# A minibinder at the surface of a PemK/MazF family toxin

Target sequence: MVVICNYNSGFREPEMVKERLAVVVSPRLPHRDRLCTVVPLSTTPARAGIRYQCKIMLPTPAPAPYEGTLKWAKADMLATVCYDRLTLPYTGRDPVGGKRKYLKIIVPESGMQDIRLAMLHALGMESLTSKPAEPI

Starting binder sequence: GAPERLKRFLKRLARRDPAAALNVLIEVMGAVQGRGIPNSNAEISEVMADYGDEPIPSASPEELREAMREALRELAEENPRFRRELRRMVS

Folding the sequences together gives this model.
Amino acid sequence: MVVICNYNSGFREPEMVKERLAVVVSPRLPHRDRLCTVVPLSTTPARAGIRYQCKIMLPTPAPAPYEGTLKWAKADMLATVCYDRLTLPYTGRDPVGGKRKYLKIIVPESGMQDIRLAMLHALGMESLTSKPAEPI
Amino acid sequence: GAPERLKRFLKRLARRDPAAALNVLIEVMGAVQGRGIPNSNAEISEVMADYGDEPIPSASPEELREAMREALRELAEENPRFRRELRRMVS
């Protein structure tokens, strides 16, 4: 499921560059409520040879400011976050008590398989067989 | 130290429940490298306590990331049931 993730700890105004689309990749840890693991999405393509990032196509275009269907999942930037950082994508933004139209954008299973493989590469599987330069 | 404790915990968990070990490894790596949690050592200790293990002493994020990568590599080489969970994850 695609969400908006606020990567700013403690900032009160999320300017647009500090919030990103992300894909929820954690299944379930039954005792770990209010936490999940996400992989951010970007319009910046992966550099050639990078296996810990992958191209995905959203089934519907993301709303502003994240317009489009073509995204790259940056699995090397996966993060575990509290649910308070997460919002569904929406249109008709209303800063106070107003009506928002929330969108449920589900990454197709083939895209999720690609993201999970990129996650394994980001977690170090590629470093066992060929050791790339430290990505971060 | 904390890195050795974490790796030992993951290997012990993977013998009992390889799927849980994989899920914990993902959650913990996200906690260590992400900026979503202010105290990754405390979060790791809570995860370990959920599986009946003692809290870890403090360690740098880099030390913890290396321990997680080593645990993943060693489990993928040594534990056939864990390898099956890796394959299931991407299939």

The target was a PemK/MazF family toxin from a type II toxin-antitoxin system of Alphaproteobacteria, and the design was a 91-residue helical minibinder. The site had two main parts. In one, the binder's helix 2 and the following loop lay against the target strand around Thr80, with binder Glu27 and Glu43 forming salt bridges to target Arg32 nearby. In the other, binder helices 2, 4 and 5 gathered around a target helix bearing the hydrophobic residues Met119, Leu120 and Leu123.

All structures and binding effects described here were predicted by computer, and none was measured in a laboratory. Each round made substitutions in the current lead, the best design up to that point, and was compared with it.

## Helix 2 and its neighbours

Round 1 changed binder Asn23 to Leu and Tyr51 to Phe, and computed binding went down sharply. Asn23, on helix 2, had rested against target Pro27 and Leu29, while Tyr51, on helix 3, had only grazed Leu29. Removing polar groups beside such nonpolar residues might seem harmless, but the variant could not be placed reliably on the target, so no new contacts explained the loss. The starting design remained the current lead.

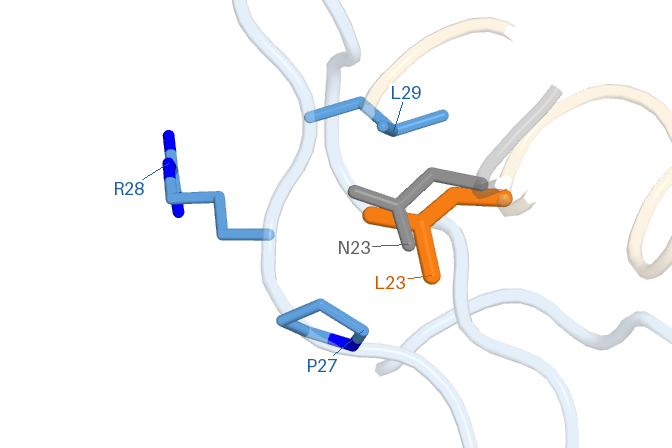
Binder Asn23 to Leu is shown near target Pro27, Arg28 and Leu29, with the old side chain in gray, the new one in orange and target residues in blue. Here and below, any dashes link polar atoms that lie close in one sampled model; the text goes by what most predictions agree on, which may be fewer bonds.

Round 2 combined binder Glu27 to Val, Arg69 to Trp and Met89 to Tyr, which was predicted to weaken binding. Glu27 had touched target Leu29, paired with Arg32 and hydrogen-bonded through its backbone to Thr80. Arg69 had leaned on target Leu123, and Met89 on Arg116, Met119 and Leu120. Valine cannot form a salt bridge, and two new aromatic side chains may have crowded the target helix, but without a dependable model of the complex these remained guesses. All three were dropped.

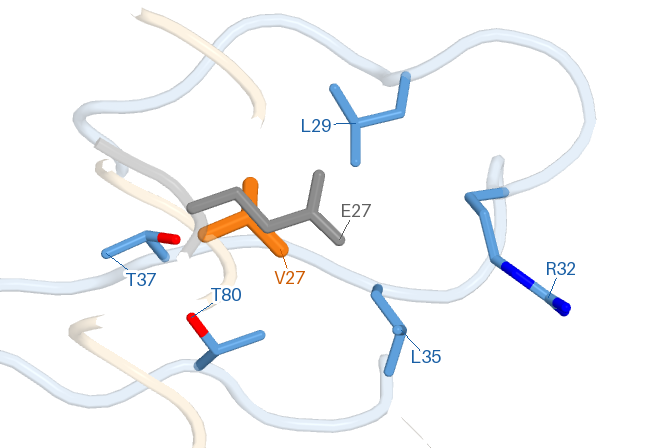
Binder Glu27 to Val is shown with target Leu29, Arg32, Leu35, Thr37 and Thr80.

In round 3, binder Ala31 to Leu was predicted to improve binding. The alanine on helix 2 had scarcely reached target Thr80, whereas leucine packed against it, probably burying more of the threonine's nonpolar surface. Elsewhere, binder Arg69 gained a hydrogen bond to the backbone of target Ala122. Leu31 was carried forward.

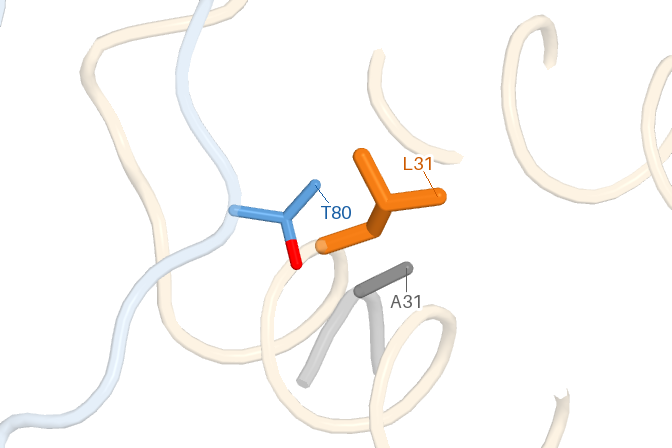
Binder Ala31 to Leu is shown beside target Thr80.

Round 4 changed binder Gly36 to Trp, and the variant was expected to be a weaker binder. The glycine, in the loop after helix 2, had made a backbone hydrogen bond to target Arg85. Tryptophan traded that bond for packing against target Phe11, Ala79, Val81 and Arg85. Meanwhile binder Ile26 lost its packing with target Thr37, as did binder Arg69 with target Leu123. The large ring may have made room for itself at the expense of the wider fit, and glycine stayed.

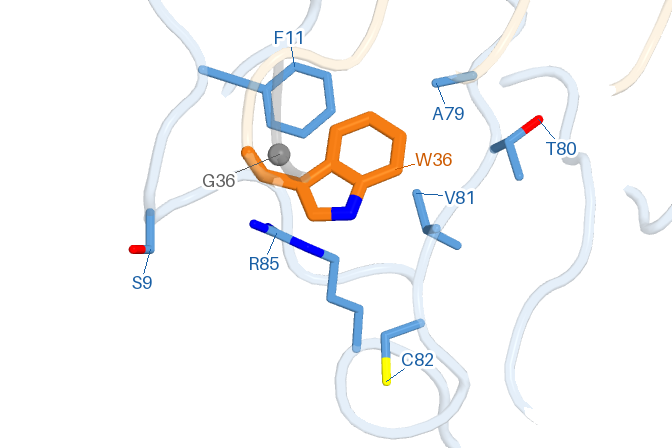
Binder Gly36 to Trp is shown among target residues including Phe11, Ala79, Val81 and Arg85.

## The binder's loop and helices 4 and 5

Round 5 brought together binder Met29 to Ala, Arg35 to Lys and Glu77 to Trp, and computed binding went up. Ala29 still touched target Leu123, as the methionine had. In the loop, Lys35 kept the arginine's packing with target Glu15 but not its salt bridge. On helix 4, where Glu77 had lacked a lasting partner, Trp77 lay against target Lys131 and Pro132.

An indole ring suits a proline ring and the hydrocarbon stretch of a lysine, so this new patch was a plausible source of the gain, although no variant isolated it. Binder Gln33 also lost a hydrogen bond to the backbone of target Leu78, and binder Met89 lost its packing with target Met119. All three substitutions entered the current lead.

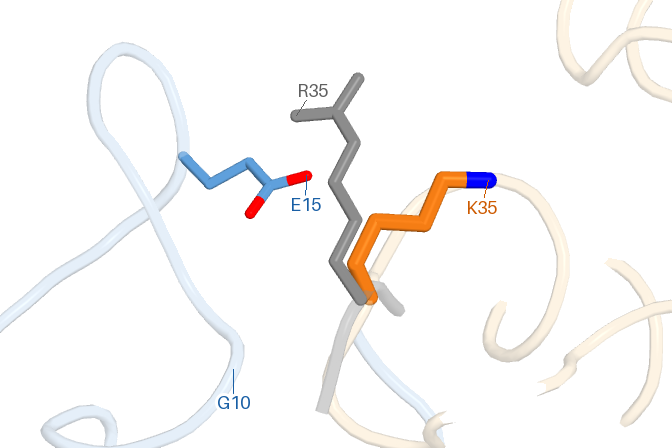
Binder Arg35 to Lys is shown with target Gly10 and Glu15.

Round 6 changed binder Arg69 to Ile and left computed binding about the same. Isoleucine preserved this helix 4 position's packing against target Leu123 but could not hydrogen-bond to the backbone of Ala122. A backbone hydrogen bond from binder Met89 to target Arg116 also disappeared. The result suggested that nonpolar contact was enough at position 69, but the current lead kept its arginine.

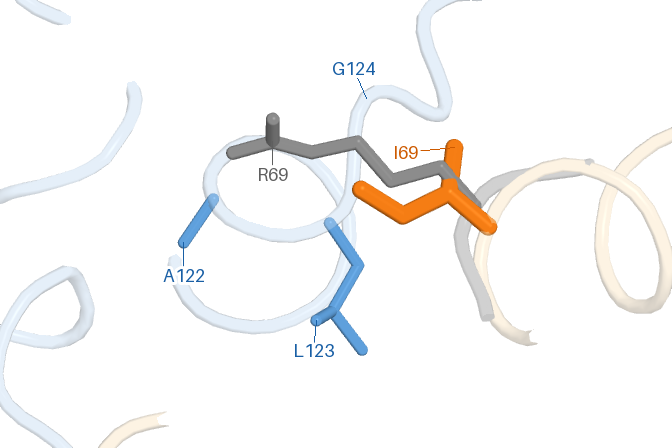
Binder Arg69 to Ile is shown with target Ala122, Leu123 and Gly124.

In round 7, binder Asn23 to Tyr, Gly30 to Lys and Arg69 to Leu were predicted to impair binding severely. Asn23 had touched target Pro27, Arg69 had engaged Ala122 and Leu123, and Gly30 had shared a backbone-to-backbone hydrogen bond with Thr80. So close an approach of two main chains probably left little space for lysine. The variant had no trustworthy placement in which to check that idea, and it was set aside.

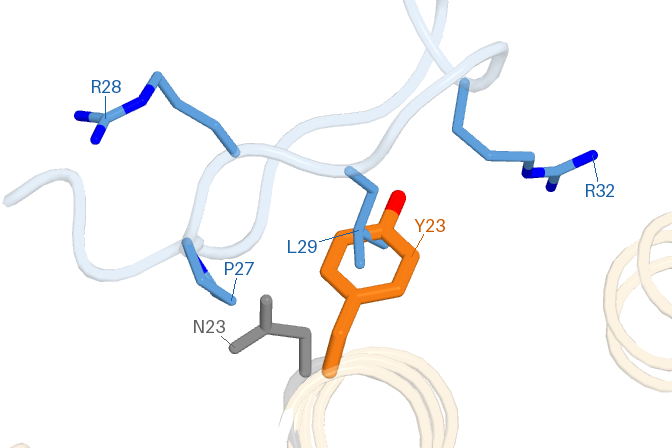
Binder Asn23 to Tyr is shown near target Pro27, Arg28, Leu29 and Arg32, with the variant laid onto the earlier design's pose.

Round 8 tested binder Val90 to Thr, and computed binding went down. On helix 5, the valine had nestled against target Arg116, Leu117 and Leu120, while threonine no longer packed with Leu120. Threonine has nearly the same shape but swaps a methyl for a hydroxyl, probably a poor match for these leucines. Distant contacts shifted both ways: binder Gln33 regained its bond to target Leu78, for example, while binder Arg69 lost its bond to target Ala122. Valine was retained.

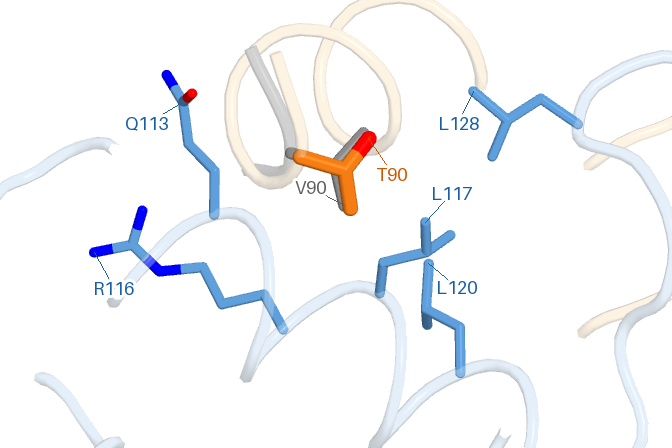
Binder Val90 to Thr is shown with target Gln113, Arg116, Leu117, Leu120 and Leu128.

## The target's charged loop and its tail

Round 9 paired binder Glu27 to Lys with Gln33 to Asn, which was predicted to strengthen binding. Reversing the charge at position 27 moved its salt bridge from target Arg32 to the adjacent target Asp33, while the contacts with Leu29 and Thr80 persisted. Binder Gln33 had hydrogen-bonded to the backbone of target Asp76, and the shorter asparagine bonded to that of Leu78 as well.

Some contacts were lost, including the salt bridge from binder Glu43 to target Arg32 and the packing of binder Ile37 with target Val81. Better-placed polar groups may have outweighed those losses, but the two substitutions could not be credited separately. Both were kept.

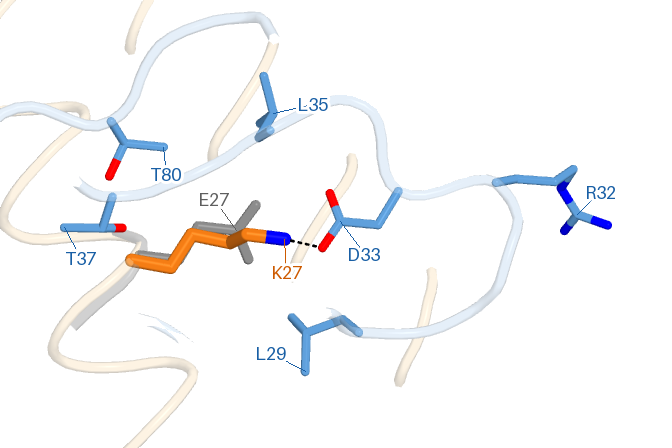
Binder Glu27 to Lys is shown with target residues including Leu29, Arg32, Asp33 and Thr80.

With binder Glu74 to Ala in round 10, predicted binding was essentially unchanged. The glutamate on helix 4 had touched target Pro132, whereas alanine touched Ile136 at the end of the target chain. Binder Arg73 also gained a hydrogen bond to the backbone of target Gly124. This looked like an even exchange at the edge of the interface, and Glu74 stayed.

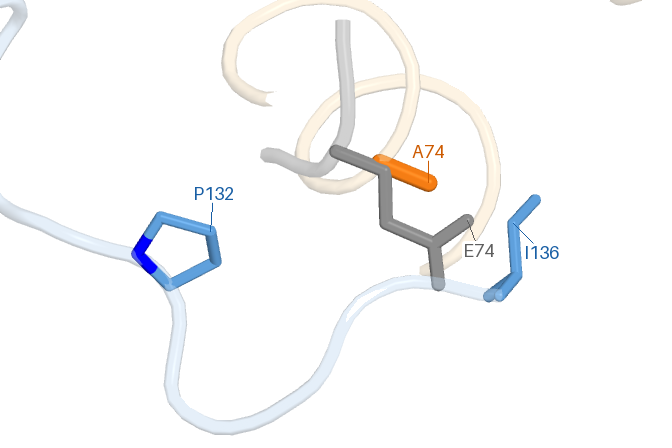
Binder Glu74 to Ala is shown with target Pro132 and Ile136.

## Across the target's strand and helix

Round 11 changed binder Gly30 to Asn, Glu74 to Val and Ala76 to Tyr, giving what was expected to be a far weaker binder. Gly30 had held the backbone of target Thr80, Glu74 had met Pro132, and Ala76 had just brushed Met125 and Leu128. Added bulk at either small residue could have disturbed the fit, but the modelled complex was too uncertain to tell. The current lead stood.

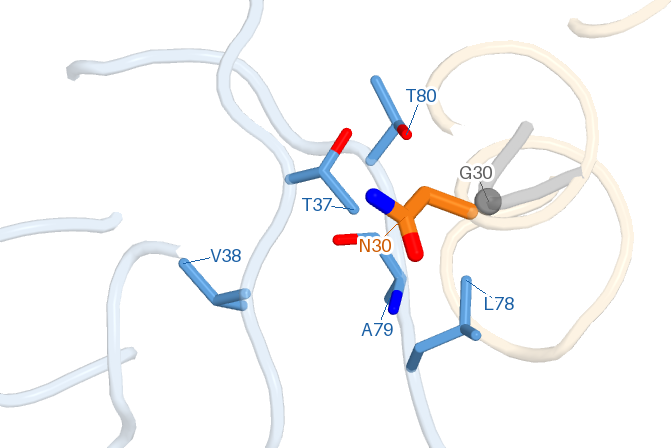
Binder Gly30 to Asn is shown near target Thr37, Val38, Leu78, Ala79 and Thr80, with the variant laid onto the earlier design's pose.

Round 12 introduced binder Asn23 to Pro, Arg69 to Ile and Ser91 to Ile, and computed binding fell steeply. The old residues had contacted target Pro27, Leu123 and Gln113, respectively, and no reliable arrangement emerged for the new ones. Because Ile69 alone had been tolerated in an earlier lead, suspicion fell more on the other two. Proline, which lacks a backbone amide hydrogen, may have distorted helix 2. None was kept.

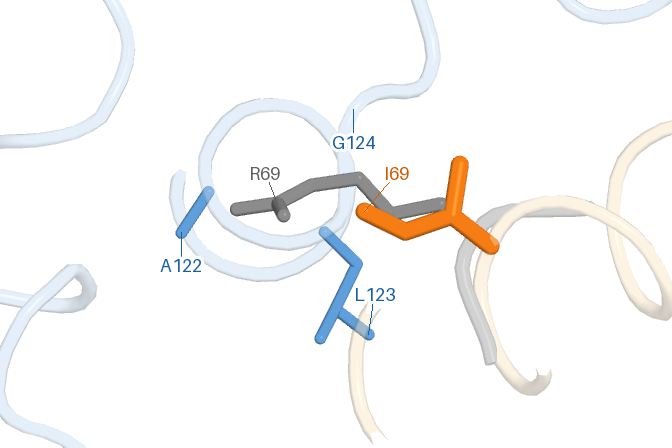
Binder Arg69 to Ile is shown near target Ala122, Leu123 and Gly124, with the variant laid onto the earlier design's pose.

In round 13, binder Gly30 to Val, Gly34 to Met and Arg69 to Met were predicted to weaken binding greatly. Gly30 had been bonded to target Thr80, Gly34 in the loop had lightly touched Phe11 and Glu15, and Arg69 had rested on Leu123. Branched valine may have obstructed the approach to the strand, or the loop may have needed glycine's backbone freedom. The variant's position on the target was unresolved, and it was discarded.

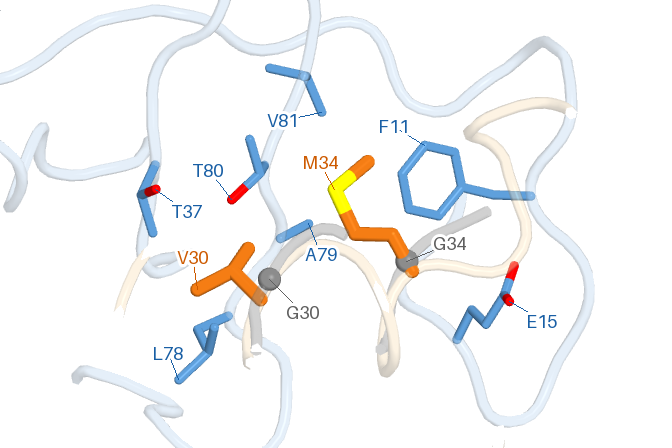
Binder Gly30 to Val and Gly34 to Met are shown near target residues including Phe11, Glu15 and Thr80, with the variant laid onto the earlier design's pose.

Round 14 changed binder Gly34 to Leu and Met89 to Asp, and computed binding dropped by a wide margin. Leucine added bulk where glycine had skimmed target Phe11 and Glu15. Met89 had packed against target Arg116 and Leu120, and although aspartate can pair with arginine, it is short and poorly suited to covering a leucine. With no credible model of the new contacts, either substitution could have been responsible, and neither was adopted.

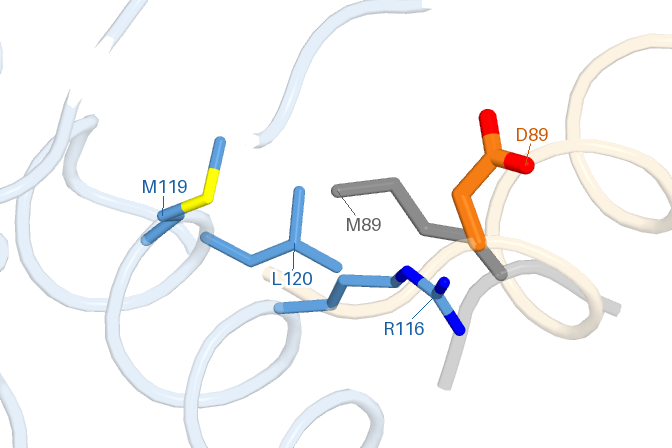
Binder Met89 to Asp is shown near target Arg116, Met119 and Leu120, with the variant laid onto the earlier design's pose.

## The end of helix 2 and the adjoining loop

Round 15 combined binder Asn33 to Gly, Lys35 to Arg and Trp77 to Glu, which was predicted to impair binding. Glycine gave up the asparagine's hydrogen bonds to the backbone of target Asp76 and Leu78, and glutamate gave up the tryptophan's packing with target Thr129, Lys131 and Pro132. Lys35 had by then made only glancing contacts, whereas Arg35 formed a salt bridge with target Asp76. That bridge and a new contact from binder Tyr51 to target His31 apparently did not cover the losses, and the current lead was unchanged.

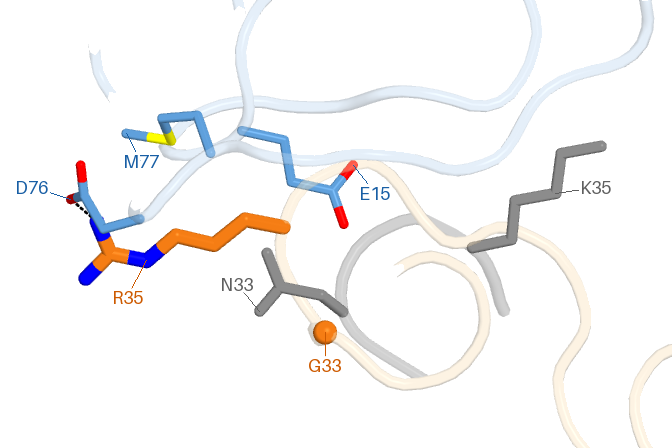
Binder Lys35 to Arg and Asn33 to Gly are shown with target Glu15, Asp76 and Met77, with the old binder laid onto the new pose.

Round 16 changed binder Ile37 to Val, and the result was expected to be a stronger binder. The loop isoleucine had no persistent target contact in the current lead, and valine only grazed target Leu35, Thr80 and Cys82, so local contacts explained little. Elsewhere, binder Glu43 gained packing with target Leu35, and binder Arg73 bonded to the backbone of target Gly124. The smaller side chain may have let the binder settle differently. Val37 was kept.

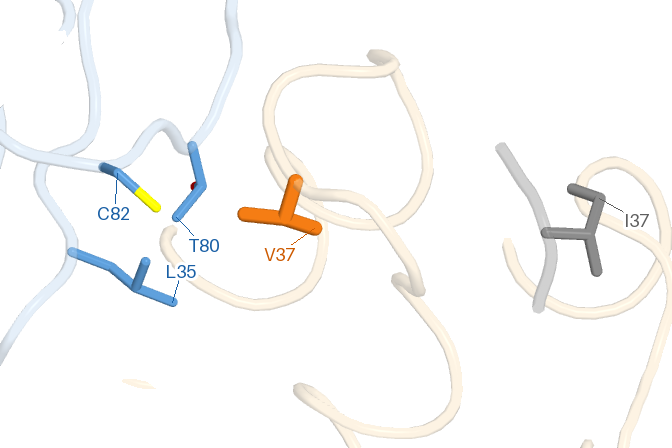
Binder Ile37 to Val is shown with target Leu35, Thr80 and Cys82, with the old binder laid onto the new pose.

## The whole interface

The best design overall came from round 16: GAPERLKRFLKRLARRDPAAALNVLIKVAGLVNGKGVPNSNAEISEVMADYGDEPIPSASPEELREAMREALRELAWENPRFRRELRRMVS

It carried Glu27 to Lys, Met29 to Ala, Ala31 to Leu, Gln33 to Asn, Arg35 to Lys, Ile37 to Val and Glu77 to Trp. Its interface was modelled with confidence, and it was predicted to bind far more strongly than the starting design.

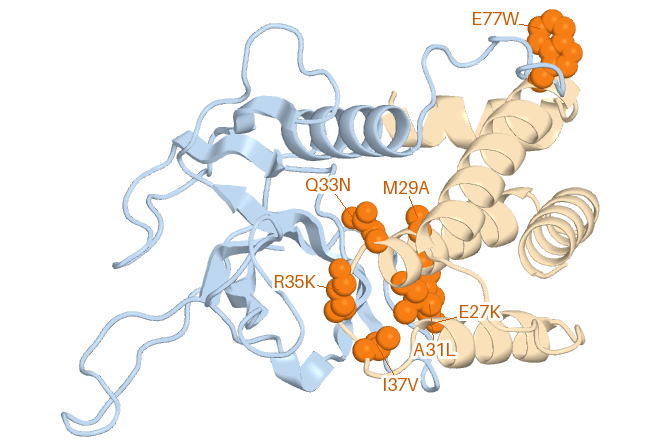
The whole final complex is shown with the target in pale blue, the binder in pale orange and the side chains that differ from the start as orange spheres.

Along the target strand, the predictions favored a close fit: binder Gly30 bonded to the Thr80 backbone, hydrophobic Leu31 against that threonine, Gly36 bonded to target Arg85, and a compact valine at 37. Binder Lys27 and Asn33 were favored as a pair, offering a positive charge to target Asp33 and a short amide to the backbone of Asp76 and Leu78. Acidic binder Glu43 and Glu46 met target Arg34 in the final model.

On the target helix, the predictions favored nonpolar cover from binder Ile26, Leu72, Leu86, Met89 and Val90, with either arginine or isoleucine at 69. An aromatic Trp77 extended that cover to the target's tail, though it was only tested alongside other substitutions.

The predictions argued most directly against bulky tryptophan at binder position 36 and polar threonine at 90. Every variant that replaced binder Asn23, Gly30, Gly34 or Met89 was also predicted to bind more weakly. Those substitutions always came with others, so the case for leaving these residues alone rested on a repeated pattern and not on isolated tests.